Mutating a minibinder against RimM

The starting design is a 76-residue minibinder that rests its third and fourth helices on the ribosome maturation factor RimM from a Bdellovibrionales bacterium.

Target sequence: MTTDGFIELGVVVKPHGFKGSFLVRSSAGEQSALRYIKNIYVGSSSSDAQPLSVTEAAWMPKGWKVSVNEIESEDAVDSIKGQSLFALRTDLQEPEANEFYVEDIVGLPVWDCDASRPIGNLMGVEPVSDRSIGGDRWWIRTQTGKEVAIPANARYVEEVNTKQGYIRLRNVGELC

Starting design: SMEEKIDEQLEKIYKEENLSEEEKERLRKVAYLILEYYPEQFEEVLNYYKNDPKNLKRMIEMMYREALKEYGLPEQ

Predicted starting complex, target first:
């Protein structure tokens, strides 16, 4: 079974409280589809995932607090601990111009537009709560194996092309 | 030679991806066009992604679009 119709939202970490709410770690942080989505799917893979109906989702410093109709006890949350949450791509709103689902961009090759050369691959996104520091931090592994952090804002990110599978950056020589 | 290196790496892409014969022919033409316009940069890409054919193909497509834009070339 393929995951073409699904996107991963995050991982169930642990119960939150005694009434079946649970904490979800999402690499998209506060901008996750969890902020608006009504239908999610829980499982170890998208092919085995079972539907859940979201009744509440709230962003917290430790992740998303999620409640669903189908889970009403701490014990029931324990049975899904460590599993992933998925959403149908058709249930997603179009992202704002500078929003990306982390699942779609991690692993992509990265190009330096100013130097006309490869930089490396995107390893991950470190969400930030204070946007005044220039946006989420993107970690890139270079061809020498070093990891460098790029603030993901318009000064540095020229293009993210999830259909073709690449990222183009500018002004990266300013970062040390 | 660079042509032998390119063809060797393209073969890895063919095994990894389910490309039609038309798609294979197109990708080879694109790779040789990139060699013409970005020889040093393409060598870096081939070396860096030599064990990563999926991302090599992605970078080939990106470099092709850059070449079309920068040099005003017709699309293949």
């Amino acid at each position: 079974m393929t995951t073409d119709g699904f996107i991963e939202l995050g991982v169930v970490v642990k119960p939150h409280g005694f009434k079946g709410s649970f904490l979800v770690r999402s690499s998209a942080g506060e901008q996750s589809a969890l902020r608006y989505i009504k239908n999610i799917y829980v499982g170890s893979s998208s092919s085995d995932a079972q539907p859940l109906s979201v009744t509440e989702a709230a962003w917290m410093p430790k992740g998303w607090k999620v409640s669903v109709n189908e889970i009403e006890s701490e014990d029931a949350v324990d049975s899904i601990k460590g599993q992933s949450l998925f959403a149908l791509r058709t249930d997603l709103q179009e992202p704002e111009a500078n929003e990306f689902y982390v699942e779609d961009i991690v692993g992509l090759p990265v190009w330096d537009c100013d130097a006309s050369r490869p930089i490396g691959n995107l390893m991950g996104v470190e969400p930030v709560s204070d946007r005044s520091i220039g946006g989420d931090r993107w970690w890139i592994r270079t061809q020498t194996g070093k990891e460098v952090a790029i603030p993901a804002n318009a000064r540095y990110v020229e293009e993210v092309n999830t259909k073709q599978g690449y990222i183009r950056l500018r002004n990266v020589g300013e970062l040390c | 030679s660079m042509e032998e290196k390119i063809d060797e790496q393209l073969e890895k892409i063919y095994k990894e991806e389910n490309l039609s014969e038309e798609e294979k022919e197109r990708l080879r033409k694109v790779a040789y066009l990139i060699l013409e316009y970005y020889p040093e940069q393409f060598e870096e890409v081939l070396n860096y992604y030599k064990n990563d054919p999926k991302n090599l193909k992605r970078m080939i497509e990106m470099m092709y679009r850059e070449a079309l834009k920068e040099y005003g070339l017709p699309e293949q």

The binder's third helix lies along the target's Pro118 and Gly120, while its fourth crosses Pro109, Trp111, Tyr166 and Arg168. Most of these target residues sit in strands. All structures and changes in binding here are computed, and none has been checked by experiment. Each variant is built on the best design so far, called the current lead, and compared with it.

The first variant has asparagine in place of Glu44, which lies against the target's Pro118, and leucine in place of Glu66, which forms a salt bridge with the target's Arg168. It ranks better and becomes the current lead. Asn44 has no lasting contact, and Leu66 only grazes Trp111 and Arg168. Nearby, the binder's Val45 gains contact with the target's Trp111, and its Tyr48 with Pro118 and the Ile119 backbone, while other contacts lapse. That shift may offset the lost salt bridge, but neither mutation can be credited alone.

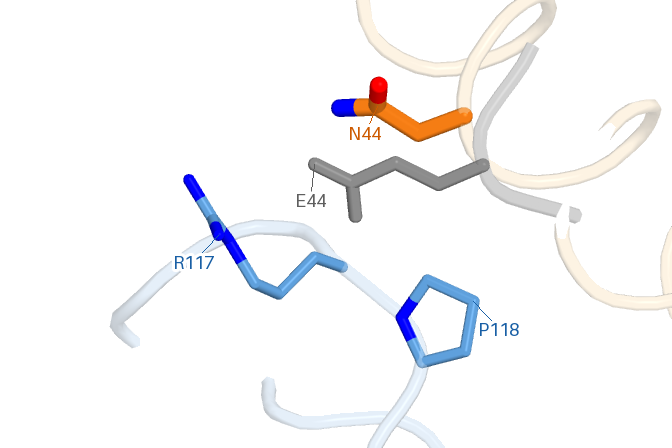
Asparagine in place of Glu44 near the target's Arg117 and Pro118, with the old side chain gray, the new one orange and target residues blue. Throughout, dashed lines are the polar contacts of just the one model drawn; the text follows the consensus of the predictions, so the two can differ.

Next comes valine in place of Arg58, a fourth-helix residue that leans on the target's Pro109 and Gly165. The mutation is predicted to be tolerated, with about the same rank, and the lead stays. Val58 touches Tyr166 instead, which suggests that a positive charge is not essential here.

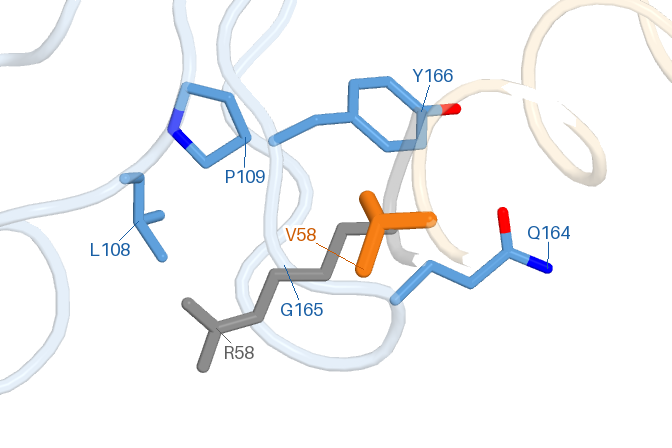
Valine in place of Arg58, with the target's Pro109, Gly165 and Tyr166.

Another variant puts phenylalanine in place of Met59 and isoleucine in place of Met62. On the target, Met59 touches Pro109 and Tyr166, and Met62 touches Trp111, Tyr166 and Arg168. The pair ranks far worse and is dropped. No reliable model of the complex emerges. Flexible methionines may fit this surface where stiffer side chains cannot, though this variant does not separate the two mutations.

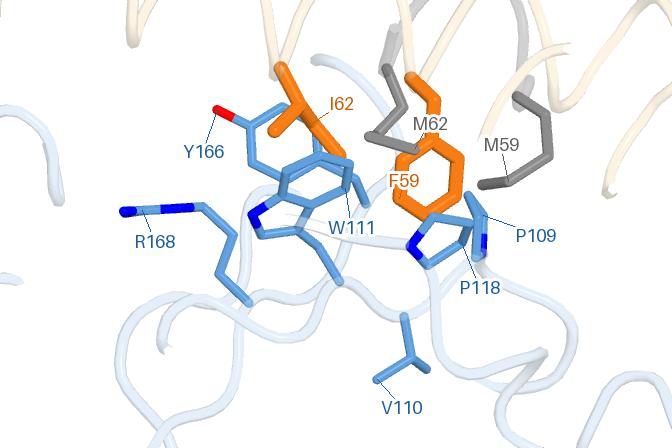
Phenylalanine in place of Met59 and isoleucine in place of Met62, with the target's Pro109, Trp111, Tyr166 and Arg168.

Arginine in place of Tyr48 is then paired with glutamine in place of Arg65. Tyr48, on the third helix, covers the target's Pro118 and hydrogen-bonds to the backbone of Ile119, Gly120 and Gln143. Arg65 lies against the target's Tyr166 and hydrogen-bonds to it. This variant is expected to be a much weaker binder and is set aside. Its placement on the target is uncertain, and either mutation could be responsible.

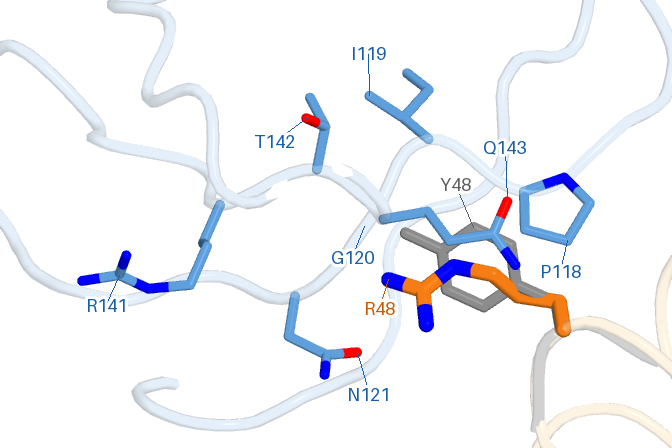
Arginine in place of Tyr48, laid onto the earlier design's pose beside the target's Pro118, Ile119, Gly120 and Gln143.

Back on the fourth helix, aspartate goes in place of Leu66, which only brushes the target's Trp111 and Arg168. The modelled interaction gets stronger, making this the current lead. Asp66 forms a salt bridge with Arg168, a likely reason for the gain, even though the binder's Arg65 now sits near that same positive charge. The original glutamate also made this bridge, but the two acids are never compared in otherwise identical designs.

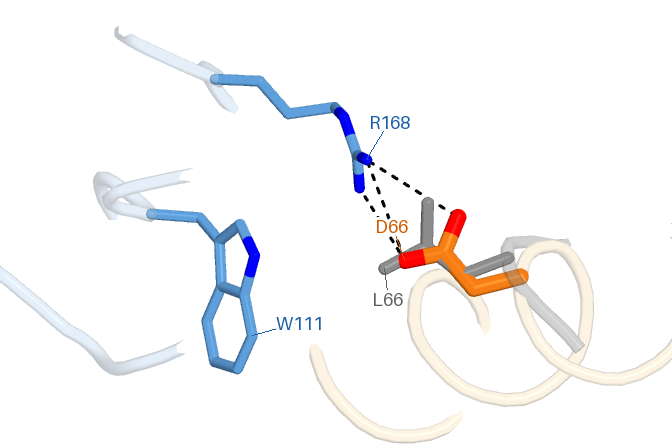
Aspartate in place of Leu66, with the target's Trp111 and Arg168.

The next variant has threonine in place of Tyr48 and leucine in place of Ala67. Tyr48 still spans the target's Pro118 to Gly120 and Gln143, with its backbone hydrogen bonds, while Ala67 has no regular contact with the target. The combination is superior by the score, and both mutations are carried forward. Thr48 touches only Pro118, and Leu67 stays clear of the target. The binder's Asn44 now reaches Pro118, and its Tyr49 settles against Gly120 while losing a hydrogen bond to Asn121. A smaller residue at 48 may let the helix seat differently, but the contacts do not clearly explain the gain or assign it to either mutation.

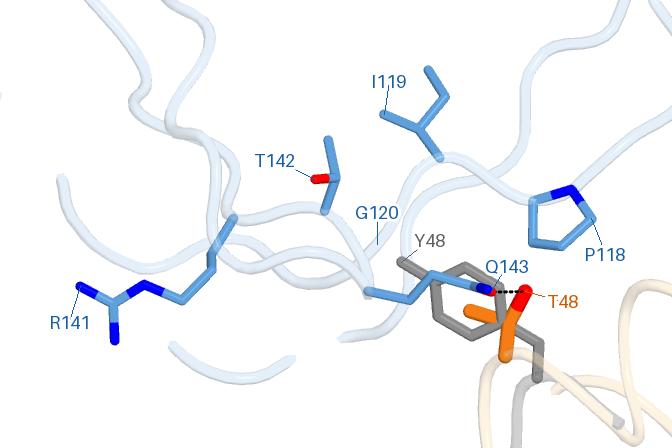
Threonine in place of Tyr48, with the target's Pro118, Ile119, Gly120 and Gln143.

Alanine then goes in place of both Arg58, still against the target's Pro109 and Gly165, and Asp66, the partner of the target's Arg168. The result ranks worse, so the lead is unchanged. Ala58 keeps only Gly165, Ala66 loses touch with the target, and the binder's Arg65 no longer packs against Tyr166. Since valine was tolerated at 58, the missing salt bridge is a plausible cause, although alanine may also be too small at 58.

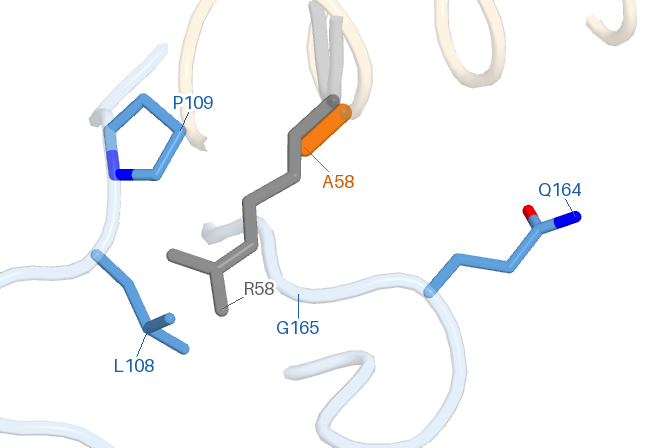
Alanine in place of Arg58, with the target's Pro109 and Gly165.

Tryptophan in place of Arg58 is tried alone, at the same spot over the target's Pro109 and Gly165. It is predicted to be severely damaging and is not kept. The model finds no convincing way to seat the binder. A broad, rigid ring system probably does not fit where a flexible arginine or a compact valine does.

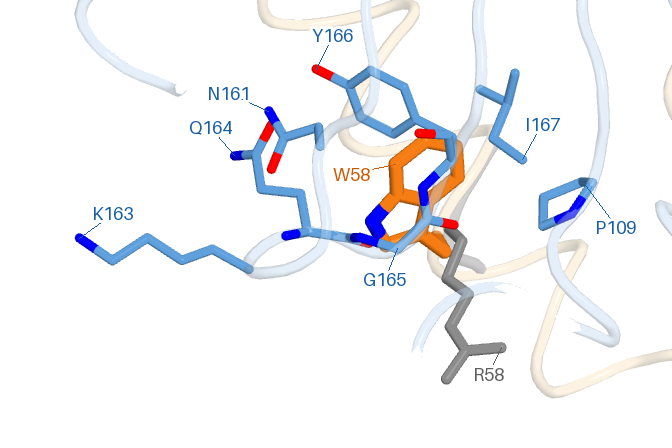
Tryptophan in place of Arg58, laid onto the earlier design's pose near the target's Pro109, Gly165 and Tyr166.

Serine in place of Asn47 comes with tyrosine in place of Asn55. Asn47 just skims the target's Gln143, whereas Asn55, on the fourth helix, hydrogen-bonds to the target's Gly107 backbone and rests on Pro109. The variant is far inferior by the score, and the lead stands. With no dependable structure, the cause is open, but a bulky ring at the more engaged position 55 is the likelier suspect.

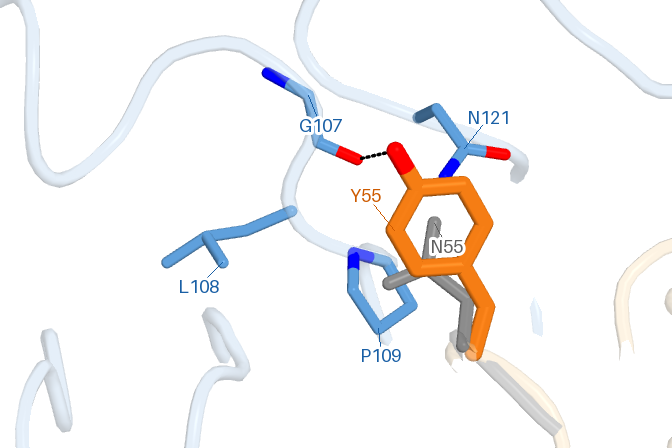
Tyrosine in place of Asn55, with the target's Gly107, Leu108, Pro109 and Asn121.

Another pairing puts tyrosine in place of Thr48, which touches the target's Pro118, and glutamine in place of Asn55, which contacts the target's Gly107 and Pro109. The modelled interaction gets much weaker, and neither mutation is retained. Yet Tyr48 regains its backbone hydrogen bonds, and Gln55 keeps the contacts of asparagine. The losses are elsewhere: the binder's Tyr49 gives up its packing and hydrogen bond with Gly120, and its Asn44 leaves Pro118. Extra contacts at one position may come at a neighbour's expense.

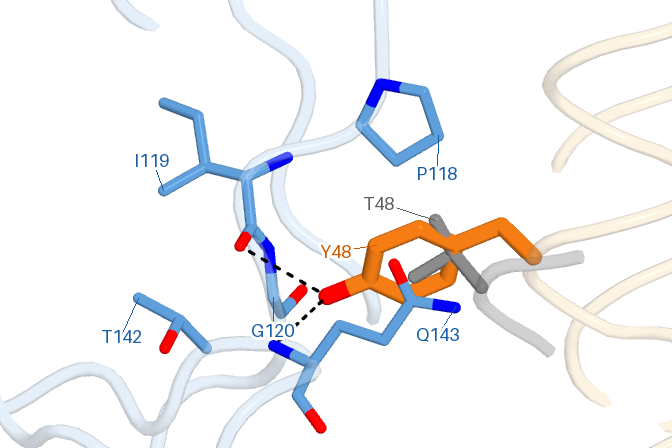
Tyrosine in place of Thr48, with the target's Pro118, Ile119, Gly120 and Gln143.

Glutamate in place of Tyr49 is combined with lysine in place of Arg58. Tyr49, on the third helix, lies over the target's Pro109, Pro118 and Gly120 and hydrogen-bonds to the Gly120 backbone, while Arg58 touches Pro109 and Gly165. This ranks far worse and is discarded. The complex cannot be modelled with confidence. Lysine is a conservative swap, so trading an aromatic ring for a charge against the prolines seems the more probable cause, though it is not tested alone.

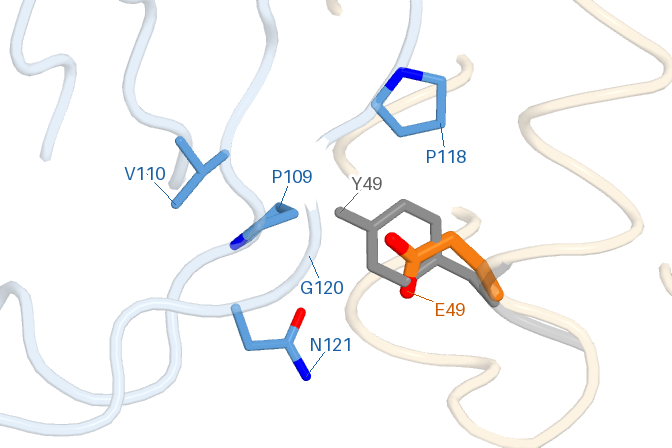
Glutamate in place of Tyr49, laid onto the earlier design's pose with the target's Pro109, Pro118 and Gly120.

A further variant has isoleucine in place of Met62 and phenylalanine in place of Arg65. Met62 sits against the target's Trp111, Tyr166 and Arg168. In the current lead, Arg65 packs and hydrogen-bonds with the target's Tyr166 and forms a salt bridge with Glu159. Much weaker binding is predicted, so the lead holds. No trustworthy arrangement is found. Phenylalanine cannot make arginine's polar bonds, but its effect is entangled with the mutation at 62.

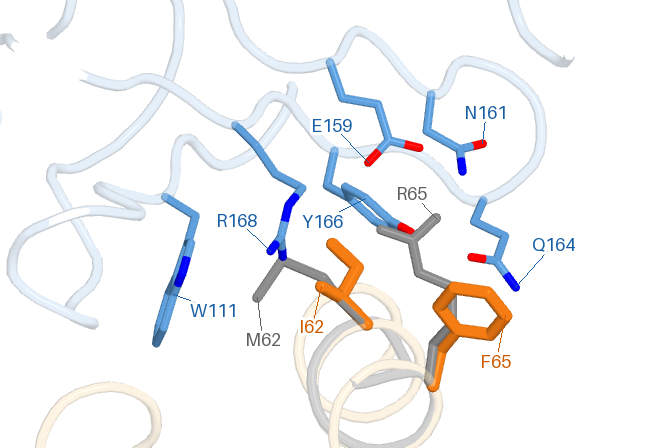
Phenylalanine in place of Arg65 and isoleucine in place of Met62, laid onto the earlier design's pose with the target's Trp111, Glu159, Tyr166 and Arg168.

Isoleucine in place of Met62 is then tested by itself, against the target's Trp111, Tyr166 and Arg168. It too ranks far worse and is dropped, again without a credible complex. Methionine's long, unbranched chain probably reaches among these large side chains in a way that isoleucine, branched near the backbone, cannot. This mutation could account for both earlier losses that included it, so those say little about phenylalanine at 59 or 65.

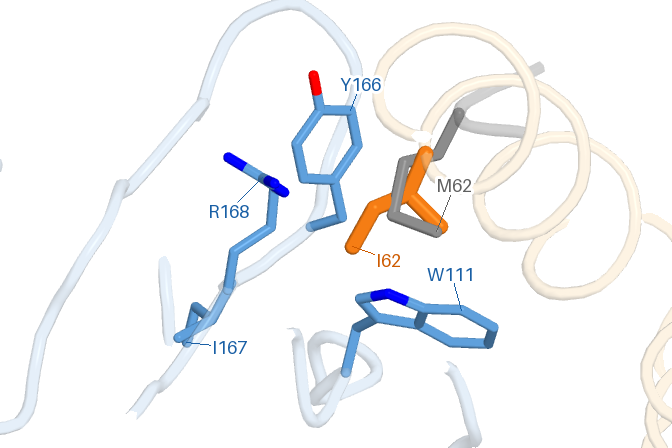
Isoleucine in place of Met62, with the target's Trp111, Tyr166 and Arg168.

Glutamine in place of Asn55 also gets its own variant, at the site that meets the target's Gly107 backbone and Pro109. It is expected to be a weaker binder and does not replace the lead. Gln55 still touches Pro109 but loses the hydrogen bond. That bond survived when Tyr48 was present, so the longer side chain may simply fit less well, bonded or not. The larger drop for that pair suggests that Tyr48 added a cost of its own.

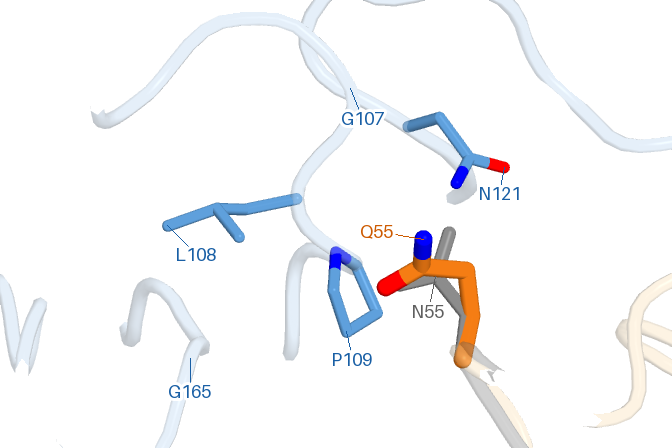
Glutamine in place of Asn55, with the target's Gly107, Leu108 and Pro109.

On the third helix, phenylalanine goes in place of Val45, which nestles against the target's Trp111 and Pro118. The modelled interaction gets far weaker, and valine stays. The binder no longer has a well-defined position, probably because the space beside those rings is too small for phenylalanine.

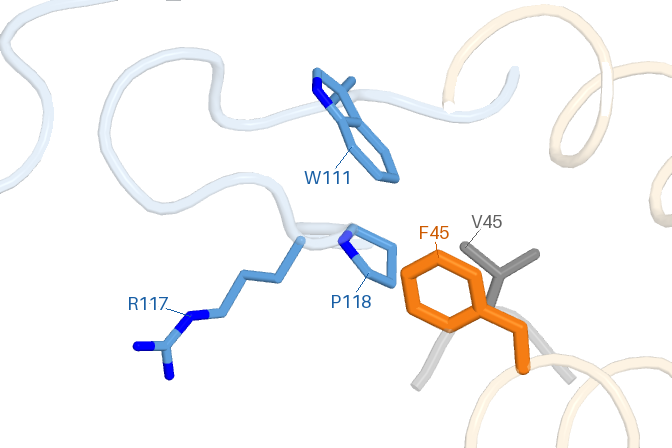
Phenylalanine in place of Val45, with the target's Trp111, Arg117 and Pro118.

The best design overall is the lead that took on Thr48 and Leu67, having already gained Asn44 and Asp66. It ranks far better than the start, and its interface is predicted with confidence.

Final design: SMEEKIDEQLEKIYKEENLSEEEKERLRKVAYLILEYYPEQFENVLNTYKNDPKNLKRMIEMMYRDLLKEYGLPEQ

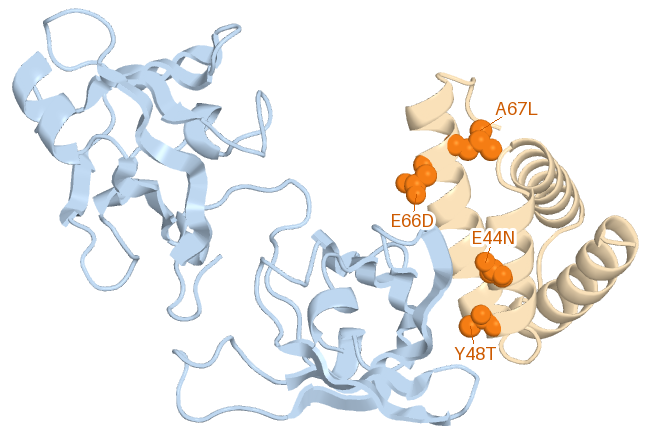
The whole final complex, with the target pale blue, the binder pale orange and side chains that differ from the start as orange spheres.

Against this face of RimM, the predictions favor close fit over added bulk. On the binder's third helix, they favor a compact hydrophobic residue at 45 against the target's Trp111 and Pro118, and tyrosine at 49 over the prolines and the Gly120 backbone. Threonine at 48 looks preferable to tyrosine, though that evidence comes from paired mutations.

On the fourth helix, they favor the short amide of Asn55 for the target's Gly107 backbone, methionine at 62 against Trp111, Tyr166 and Arg168, and aspartate at 66 opposite Arg168. The binder's Met59 and Arg65 also engage Tyr166, with Arg65 reaching Glu159, but neither is tested alone. Position 58 accepts arginine or valine. The clearest things to avoid, by these predictions, are large rings at 45 and 58, isoleucine at 62 and a longer side chain at 55.